# Substitutions in a nanobody against a Paracholeplasma Imm-5-like protein

The starting design is a 114-residue nanobody that sits on a mostly helical surface of an Imm-5-like domain-containing protein from Paracholeplasma. All structures and binding effects described here are computed, not measured.

Target: MTIEENIKQNLIKKRQILVDKNVMELDELNALMNRLSRRQVILFSLSEVKRLILFLEDEKLIHAHETVIMWACGKLKMSEAKKEIIAIHQMAKETNDHVKKAYYHAIAQGLSVVHTRTHQLGLMIYELTAIVISLDKEYQLEVKTRLNWYYKQVNNYMNYDTEHLQWASFIKR

Starting design: QVQLVESGGGLVQVGGSLRLSCVVSGSVDSEGDMGWYRQAPGKRREMVADIDVIGLKDYAGSVKGRFTISRDNAKKTSYLQMNNVKPEDTGVYYCRLLFRRKYWGQGTQVTVSS

Predicted starting complex, target first:
Amino acid sequence: MTIEENIKQNLIKKRQILVDKNVMELDELNALMNRLSRRQVILFSLSEVKRLILFLEDEKLIHAHETVIMWACGKLKMSEAKKEIIAIHQMAKETNDHVKKAYYHAIAQGLSVVHTRTHQLGLMIYELTAIVISLDKEYQLEVKTRLNWYYKQVNNYMNYDTEHLQWASFIKR
Amino acid sequence: QVQLVESGGGLVQVGGSLRLSCVVSGSVDSEGDMGWYRQAPGKRREMVADIDVIGLKDYAGSVKGRFTISRDNAKKTSYLQMNNVKPEDTGVYYCRLLFRRKYWGQGTQVTVSS
């Protein structure tokens, strides 16, 4: 099933999450992402979170991203980063704005990749959901554009040499 | 209060080089995420380069291989080295600090002449 067919089905069913992780385009992207090293997938996910927080300009989200990066480089403890991720999940639970809710979930999922690699598609699923909600009947071009962006960025990080960056000891090569 | 002051802008010939500096002053940690943006007349402000806390550098496609971002945390300064400049590089260049919130400088003009 293509992503376009899946989004249409999920809109008809009035699902909160509008993109399934196993659609053709995400299945291909996930296979590509599985070739990234642990450190490369973290860089991809933190970079994608940064793009979203710069777009949203929320101080709590900026602080959370800052805290998780400091944890990833060994300057803060996991407990401090976990508190920030939990707070973002709470922000998502409390908002009635479905677009904001999807973006909060996207950011929380992206930040969690520092510890939990299996969340590597979470940001994309929720960002694409936010795009569909916010653009309503005009989302198709932006969804395609964003998917191409993810492919481009994953390939960029696949060639990135991570050895010159500072990493917390729990983040192996 | 946090202030970001850009310097080093001016007139530069096509193919030339220019180095921009951004000094952060005030009661803020200079170890935040630093970036350079630019705005041409009638266009949106666009990212040019950034460097994060972990040291990851990122560049707009149009400047890769020509521009280099760096930082000196002891001096609370970010640098943008602009090499092989093109007419499309003309615009106002803004420094951005991301540390608990987003801070902007007032900008410095870069004009590329043929």
């Amino acid at each position: 099933m293509t992503i376009e067919e899946n989004i249409k089905q999920n809109l008809i069913k009035k699902r909160q999450i509008l993109v399934d992780k196993n659609v053709m385009e995400l299945d291909e992207l996930n296979a590509l992402m599985n070739r990234l090293s642990r450190r490369q997938v973290i860089l991809f996910s933190l970079s994608e979170v940064k793009r979203l927080i710069l777009f949203l300009e929320d101080e709590k989200l900026i602080h959370a991203h800052e805290t998780v990066i400091m944890w990833a480089c060994g300057k803060l403890k996991m407990s401090e980063a976990k508190k920030e991720i939990i707070a973002i999940h709470q922000m998502a639970k409390e908002t009635n704005d479905h677009v904001k809710k999807a973006y909060y979930h996207a950011i929380a999922q992206g930040l969690s990749v520092v510890h939990t690699r299996t969340h590597q598609l979470g940001l994309m699923i929720y960002e694409l959901t936010a795009i569909v909600i916010s653009l309503d009947k005009e989302y198709q071009l932006e969804v395609k554009t964003r998917l191409n962006w993810y492919y481009k960025q994953v390939n960029n990080y696949m060639n990135y040499d991570t050895e010159h960056l500072q990493w917390a000891s729990f983040i192996k090569r | 209060q946090v202030q970001l002051v850009e310097s080093g802008g001016g007139l530069v010939q096509v193919g030339g080089s220019l180095r921009l500096s951004c000094v952060v002053s005030g009661s803020v940690d200079s170890e935040g995420d630093m970036g350079w943006y630019r705005q041409a007349p009638g266009k949106r402000r666009e990212m040019v380069a950034d460097i994060d806390v972990i040291g990851l550098k990122d560049y707009a496609g149009s400047v890769k291989g020509r521009f280099t971002i760096s930082r000196d945390n002891a001096k609370k300064t970010s640098y943008l080295q602009m090499n092989n400049v093109k007419p499309e590089d003309t615009g106002v260049y803004y420094c951005r600090l991301l540390f608990r919130r987003k801070y902007w400088g007032q900008g410095t003009q870069v004009t590329v002449s043929s």

Numbering is sequential along each chain, with no antibody scheme. In CDR2, binder V53 rests on target I69, binder I54 on target L165 and W167, and binder L56 on target L43, Y157 and Y160. In CDR3, binder L98 lies against target L54 and I62. Salt bridges join binder D33 and D50 to target K50, and binder E31, R101 and K102 to target K75, E59 and E57, respectively.

## Design 1: F99D/R100Y

Binder F99 rests on target E66, while R100 grazes target E59, I62, H63 and E66. With F99D/R100Y, predicted binding ends up much worse. No reliable pose emerges; an aspartate may be repelled by this acidic patch.

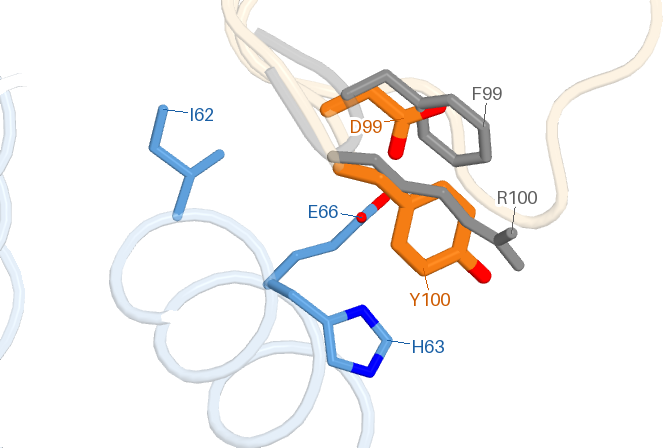
F99D/R100Y near target I62, H63 and E66, with old side chains gray, new ones orange and target residues blue. These views use one predicted model apiece and draw its polar contacts as dashes; only those that persist from model to model count as bonds in the text.

## Design 2: L56I/R101K

Binder L56 contacts target L43, Y157 and Y160, and R101 pairs with target E59. Against the running best, L56I/R101K likely loses on predicted binding. Both substitutions are conservative, and there is no dependable pose to explain the loss.

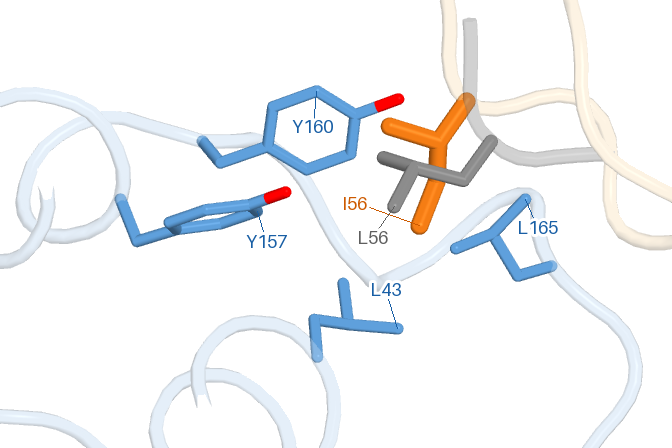
L56I among target L43, Y157, Y160 and L165.

## Design 3: L56H

Here only L56 changes, beside target L43, Y157 and Y160. With L56H, the binder's modelled hold tightens greatly, making this the running best. Histidine keeps those contacts and adds a hydrogen bond to target Y157. A flat, polar ring probably suits a site lined by tyrosines, which offer both aromatic surface and hydroxyl groups.

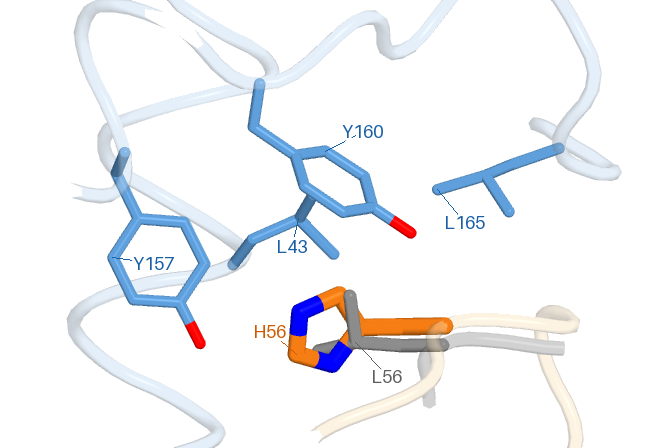
L56H among target L43, Y157, Y160 and L165.

## Design 4: D52E/V53H/G55I

Binder V53 rests on target I69, while D52 and G55 skim target K50 and L165, respectively. Per the model, D52E/V53H/G55I probably impairs recognition severely. E52 gains a salt bridge to target K50, H53 moves to target M70, and I55 makes little contact. Binder I54 loses its backbone hydrogen bond to target Q166 and its contact with W167, suggesting that added bulk displaces the loop.

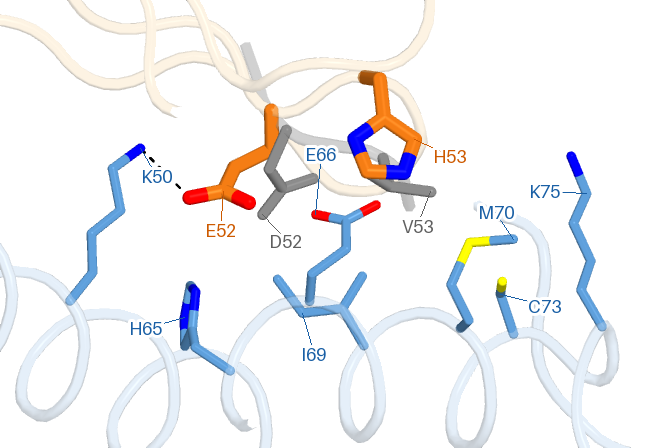
D52E/V53H near target K50, I69 and M70.

## Design 5: D50W/G55V

Binder D50 pairs with target K50, and G55 brushes target L165. The predicted call on D50W/G55V is sharply reduced binding. W50 trades the salt bridge for contact with target L54, binder D33 stops packing against the lysine, and V55 adds little. Lost charge pairing may be responsible, as may replacing the flexible glycine.

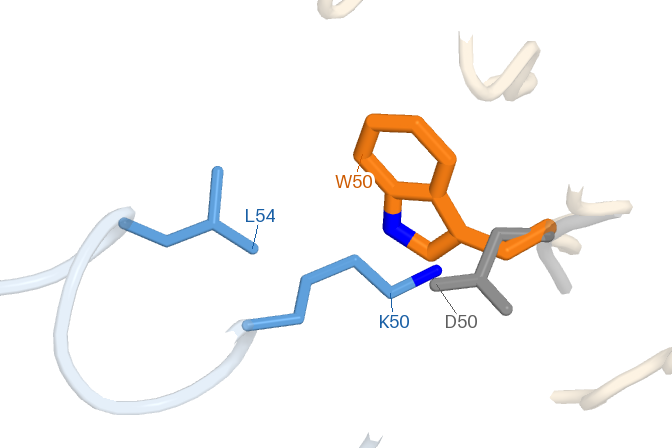
D50W beside target K50 and L54.

## Design 6: V53M/K57L/L98P

Binder V53 meets target I69, K57 grazes target Y160, and L98 covers target L54 and I62. In the model, V53M/K57L/L98P probably damages recognition badly. The binder shifts: M53 reaches target M70 and C73, the L57 backbone bonds to target Y160, P98 has no lasting contact, and D33 loses target K50. Proline plausibly removes a hydrophobic anchor.

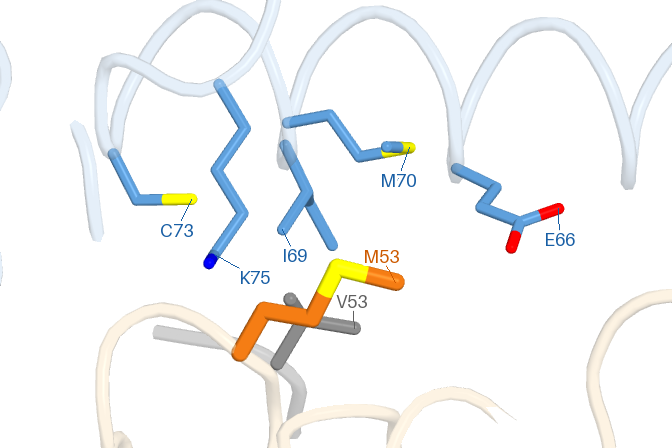
V53M near target I69, M70 and C73.

## Design 7: H56L/K102H

Binder H56 hydrogen-bonds to target Y157, while K102 pairs with target E57 and bonds to the backbone of target L54. H56L/K102H leaves predicted binding much worse, with no trustworthy pose. Undoing L56H probably accounts for some of this, and the mostly neutral H102 is a poor partner for glutamate.

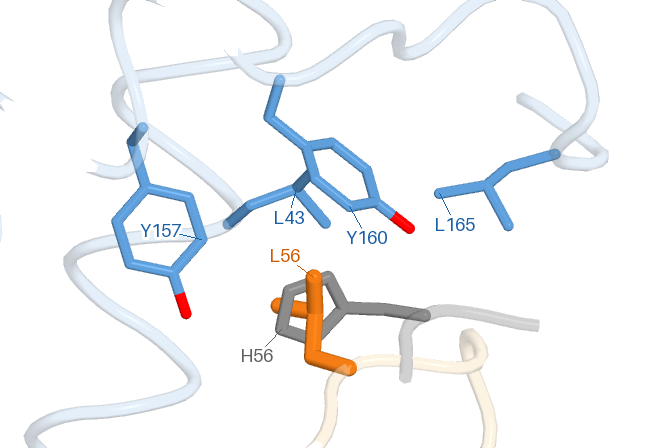
H56L among target L43, Y157 and Y160.

## Design 8: L98D/R100F

Binder L98 lies on target L54 and I62, and R100 hydrogen-bonds to target H63. Against the running best, L98D/R100F likely loses heavily on computed binding. The binder cannot be placed reliably. Burying a charge against two hydrophobic side chains is a likely cost.

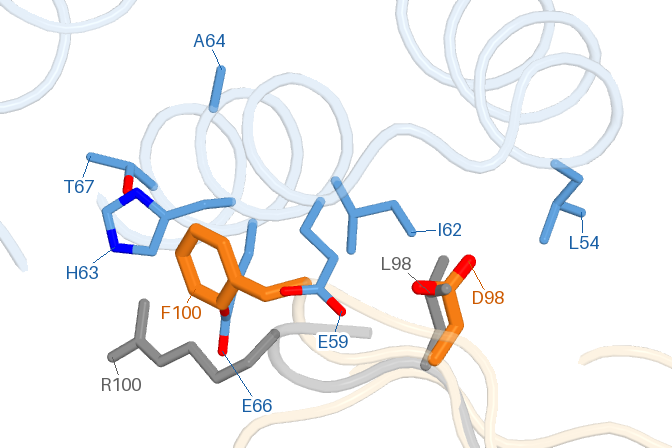
L98D/R100F laid onto the earlier design's pose, near target L54, I62 and H63.

## Design 9: D52M/V53P/R100G

Binder D52 skims target K50, V53 contacts target I69, and R100 bonds to target H63. With D52M/V53P/R100G, the predicted hold tightens, and this becomes the running best. M52 settles against target L46 and I69, and P53 keeps the I69 contact. The G100 backbone bonds to target E66, which F99 largely releases, and H56 gains a hydrogen bond to target Y160. Methionine's hydrophobic contact may help, but no substitution is tested alone.

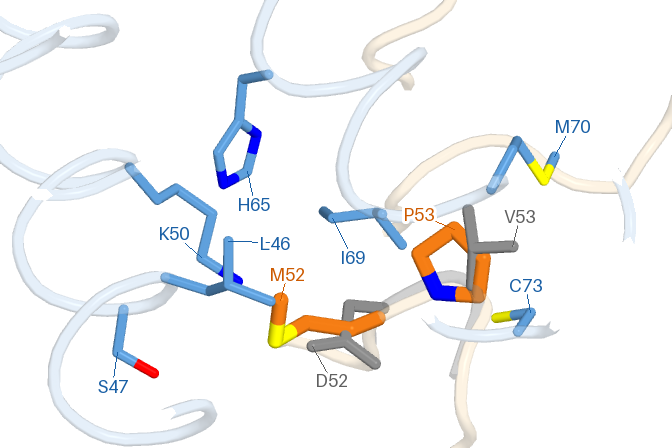
D52M/V53P near target L46, K50 and I69.

## Design 10: E31D/I54F

Binder E31 pairs with target K75. I54 contacts target C73, Q166 and W167, bonding backbone to backbone with Q166. The prediction for E31D/I54F is reduced binding. D31 loses the salt bridge, and F54 turns toward target L43, I69 and L165 without the backbone bond. Binder M52 and P53 both lose target I69, so the ring may crowd its neighbours.

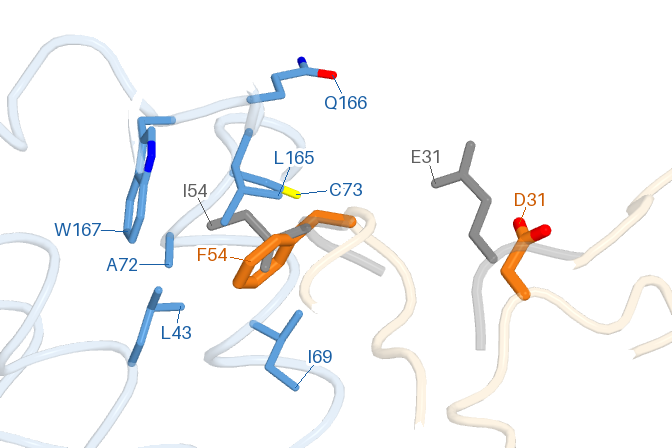
E31D/I54F with target L43, I69, C73 and Q166.

## Design 11: F99I/G100S

Binder F99 brushes target E66, to which the G100 backbone bonds. Per the model, F99I/G100S probably impairs recognition greatly. Both new residues only skim the helix around target I62 and H63, the backbone bond disappears, and binder M52 loses target I69. A change in loop shape is one possible cause.

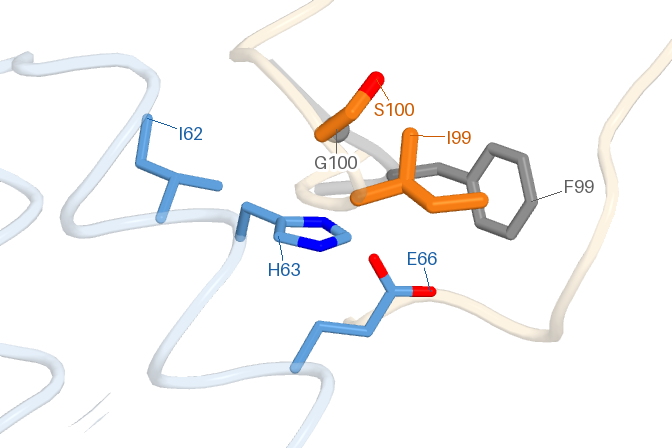
F99I/G100S near target I62, H63 and E66.

## Design 12: F99L/G100D

The same binder pair, F99 and G100 beside target E66, changes again. With F99L/G100D, predicted binding ends up about as before, and the running best stays. The losses resemble those of design 11, although binder L98 and the D33 backbone now reach target E66. The contacts do not clearly explain the different outcomes.

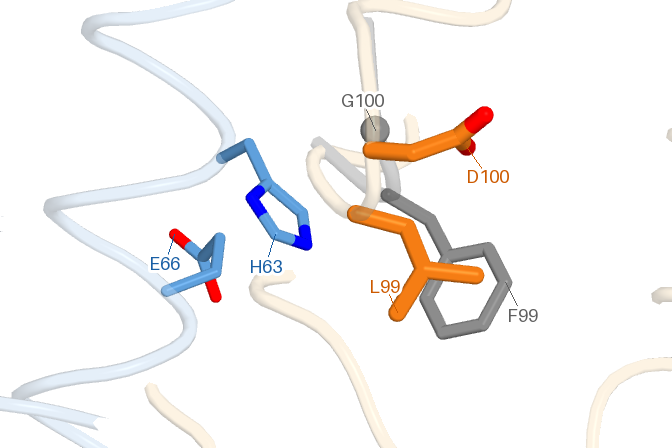
F99L/G100D near target H63 and E66.

## Design 13: P53L/H56R

Binder P53 rests on target I69, while H56 contacts target L43 and bonds to target Y157 and Y160. Against the running best, P53L/H56R likely loses on predicted binding. L53 keeps its partner, but R56 gives up L43 and the Y160 hydrogen bond, and M52 loses target L46. Flexible arginine may fill the site less well than a ring.

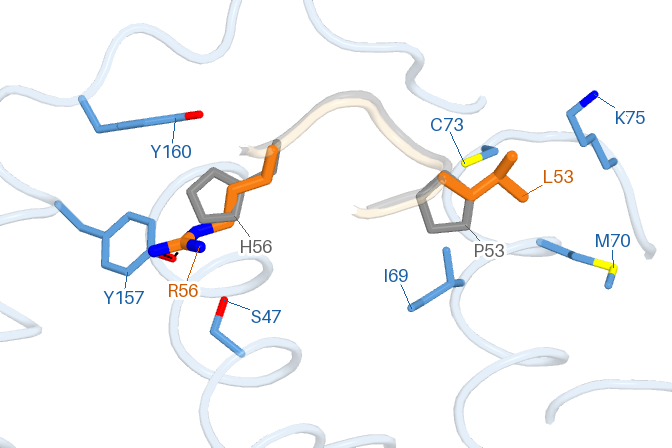
P53L/H56R near target I69, Y157 and Y160.

## Design 14: E31D

Binder E31 forms a salt bridge with target K75. With E31D alone, the modelled hold is essentially unchanged, and the substitution is not kept. The shorter acid retains the bridge and touches target M70. This points to I54F as the likelier problem in design 10.

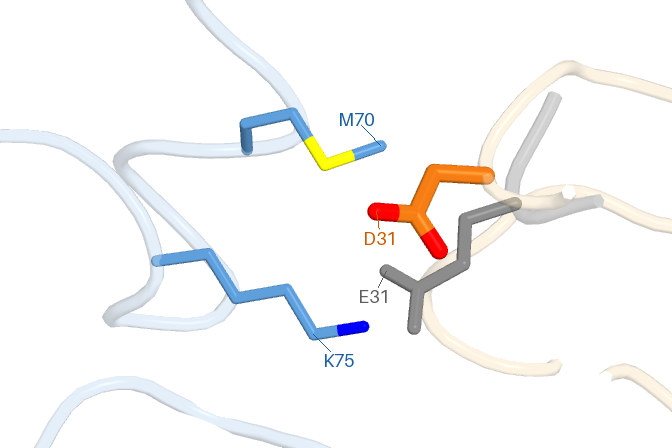
E31D beside target M70 and K75.

## Design 15: L98W

Binder L98 nestles among target K50, L54 and I62. The predicted call on L98W is greatly reduced binding. No reliable pose is found. Tryptophan is also hydrophobic, so its size is the probable obstacle.

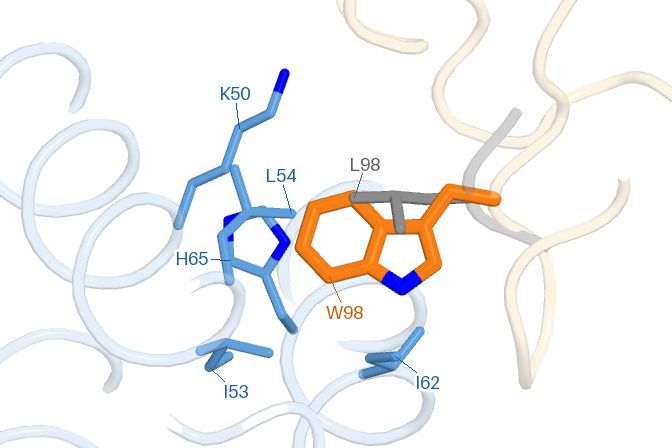
L98W near target K50, L54 and I62.

## Design 16: I54Q/H56N/F99H

Binder I54 contacts target C73, Q166 and W167, H56 bonds to target Y157 and Y160, and F99 grazes target E66. Per the model, I54Q/H56N/F99H probably impairs recognition. Q54 moves to target I69 and L165 and loses the backbone bond to Q166, N56 bonds to neither tyrosine, and H99 stays peripheral. The amides may fit this largely nonpolar surface less well.

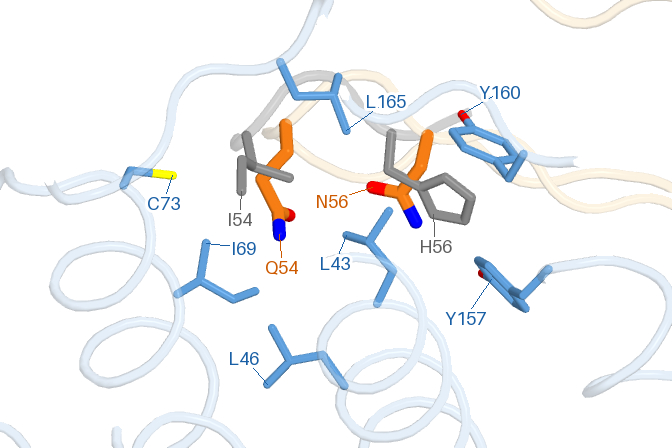
I54Q/H56N near target L43, I69, Y160 and L165.

## Design 17: G32S/H56Y

Binder G32 has no lasting target contact, and H56 sits among target L43, Y157 and Y160. With G32S/H56Y, predicted binding ends up better, giving a new running best. Y56 keeps these neighbours, reaches target L165, and hydrogen-bonds to target N156 instead of the tyrosines. The longer ring plausibly fills the site better. S32 stays off the target, though it could affect loop shape.

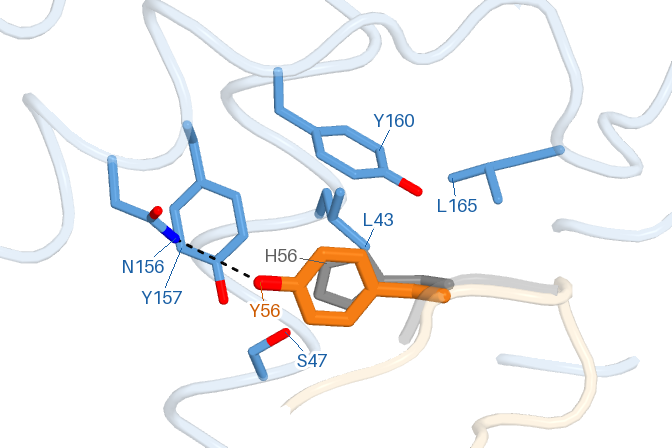
H56Y among target L43, N156, Y157, Y160 and L165.

## Design 18: R96E/G100N/R101H

Binder R96 lies near the similarly charged target K50, G100 bonds to target E66, and R101 rests on target E59. Against the running best, R96E/G100N/R101H likely loses by a wide margin on predicted binding. Although R96E should relieve a repulsion, no dependable pose remains, so the cause is unresolved.

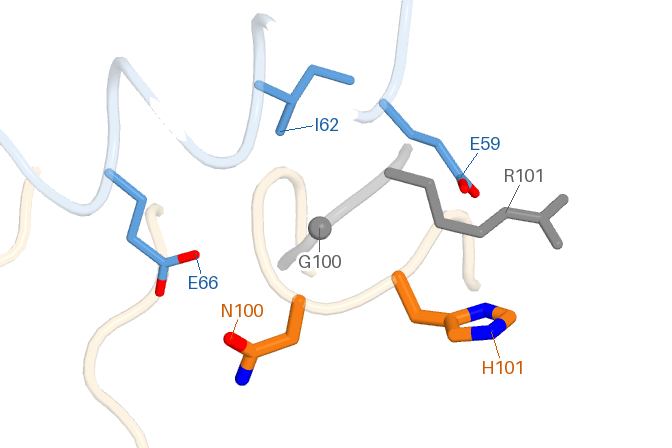
G100N/R101H near target E59, I62 and E66.

## The final design and what the target wants

Design 17 is the best overall, carrying G32S/D52M/V53P/L56Y/R100G. Its interface is modelled with confidence, and its predicted binding is much better than the starting design's.

Final design: QVQLVESGGGLVQVGGSLRLSCVVSGSVDSESDMGWYRQAPGKRREMVADIMPIGYKDYAGSVKGRFTISRDNAKKTSYLQMNNVKPEDTGVYYCRLLFGRKYWGQGTQVTVSS

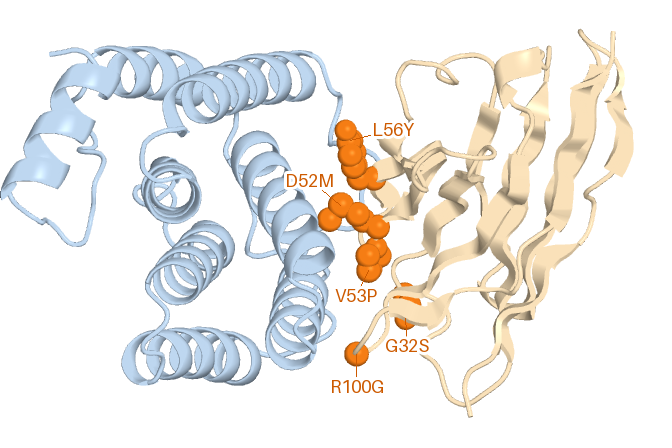
The final complex, with the target pale blue, the binder pale orange and changed side chains as orange spheres.

The predictions most clearly favor an aromatic ring that can hydrogen-bond at binder position 56, facing target L43, Y157 and Y160. They also favor leucine at 98 against target L54 and I62: tryptophan there fares badly alone, as do proline and aspartate in combinations.

Combined substitutions give less direct support to methionine at 52 against target L46, proline at 53 against target I69, and isoleucine at 54 with its backbone bonded to target Q166. The favored designs keep acids at 31, 33 and 50 for target K75 and K50, and basic residues at 101 and 102 for target E59 and E57. Positions 99 and 100 tolerate some changes, without a clear rule. The predictions argue, tentatively, against a large ring or an amide at 54, branched side chains in place of G55, and disturbing the acids around target K50.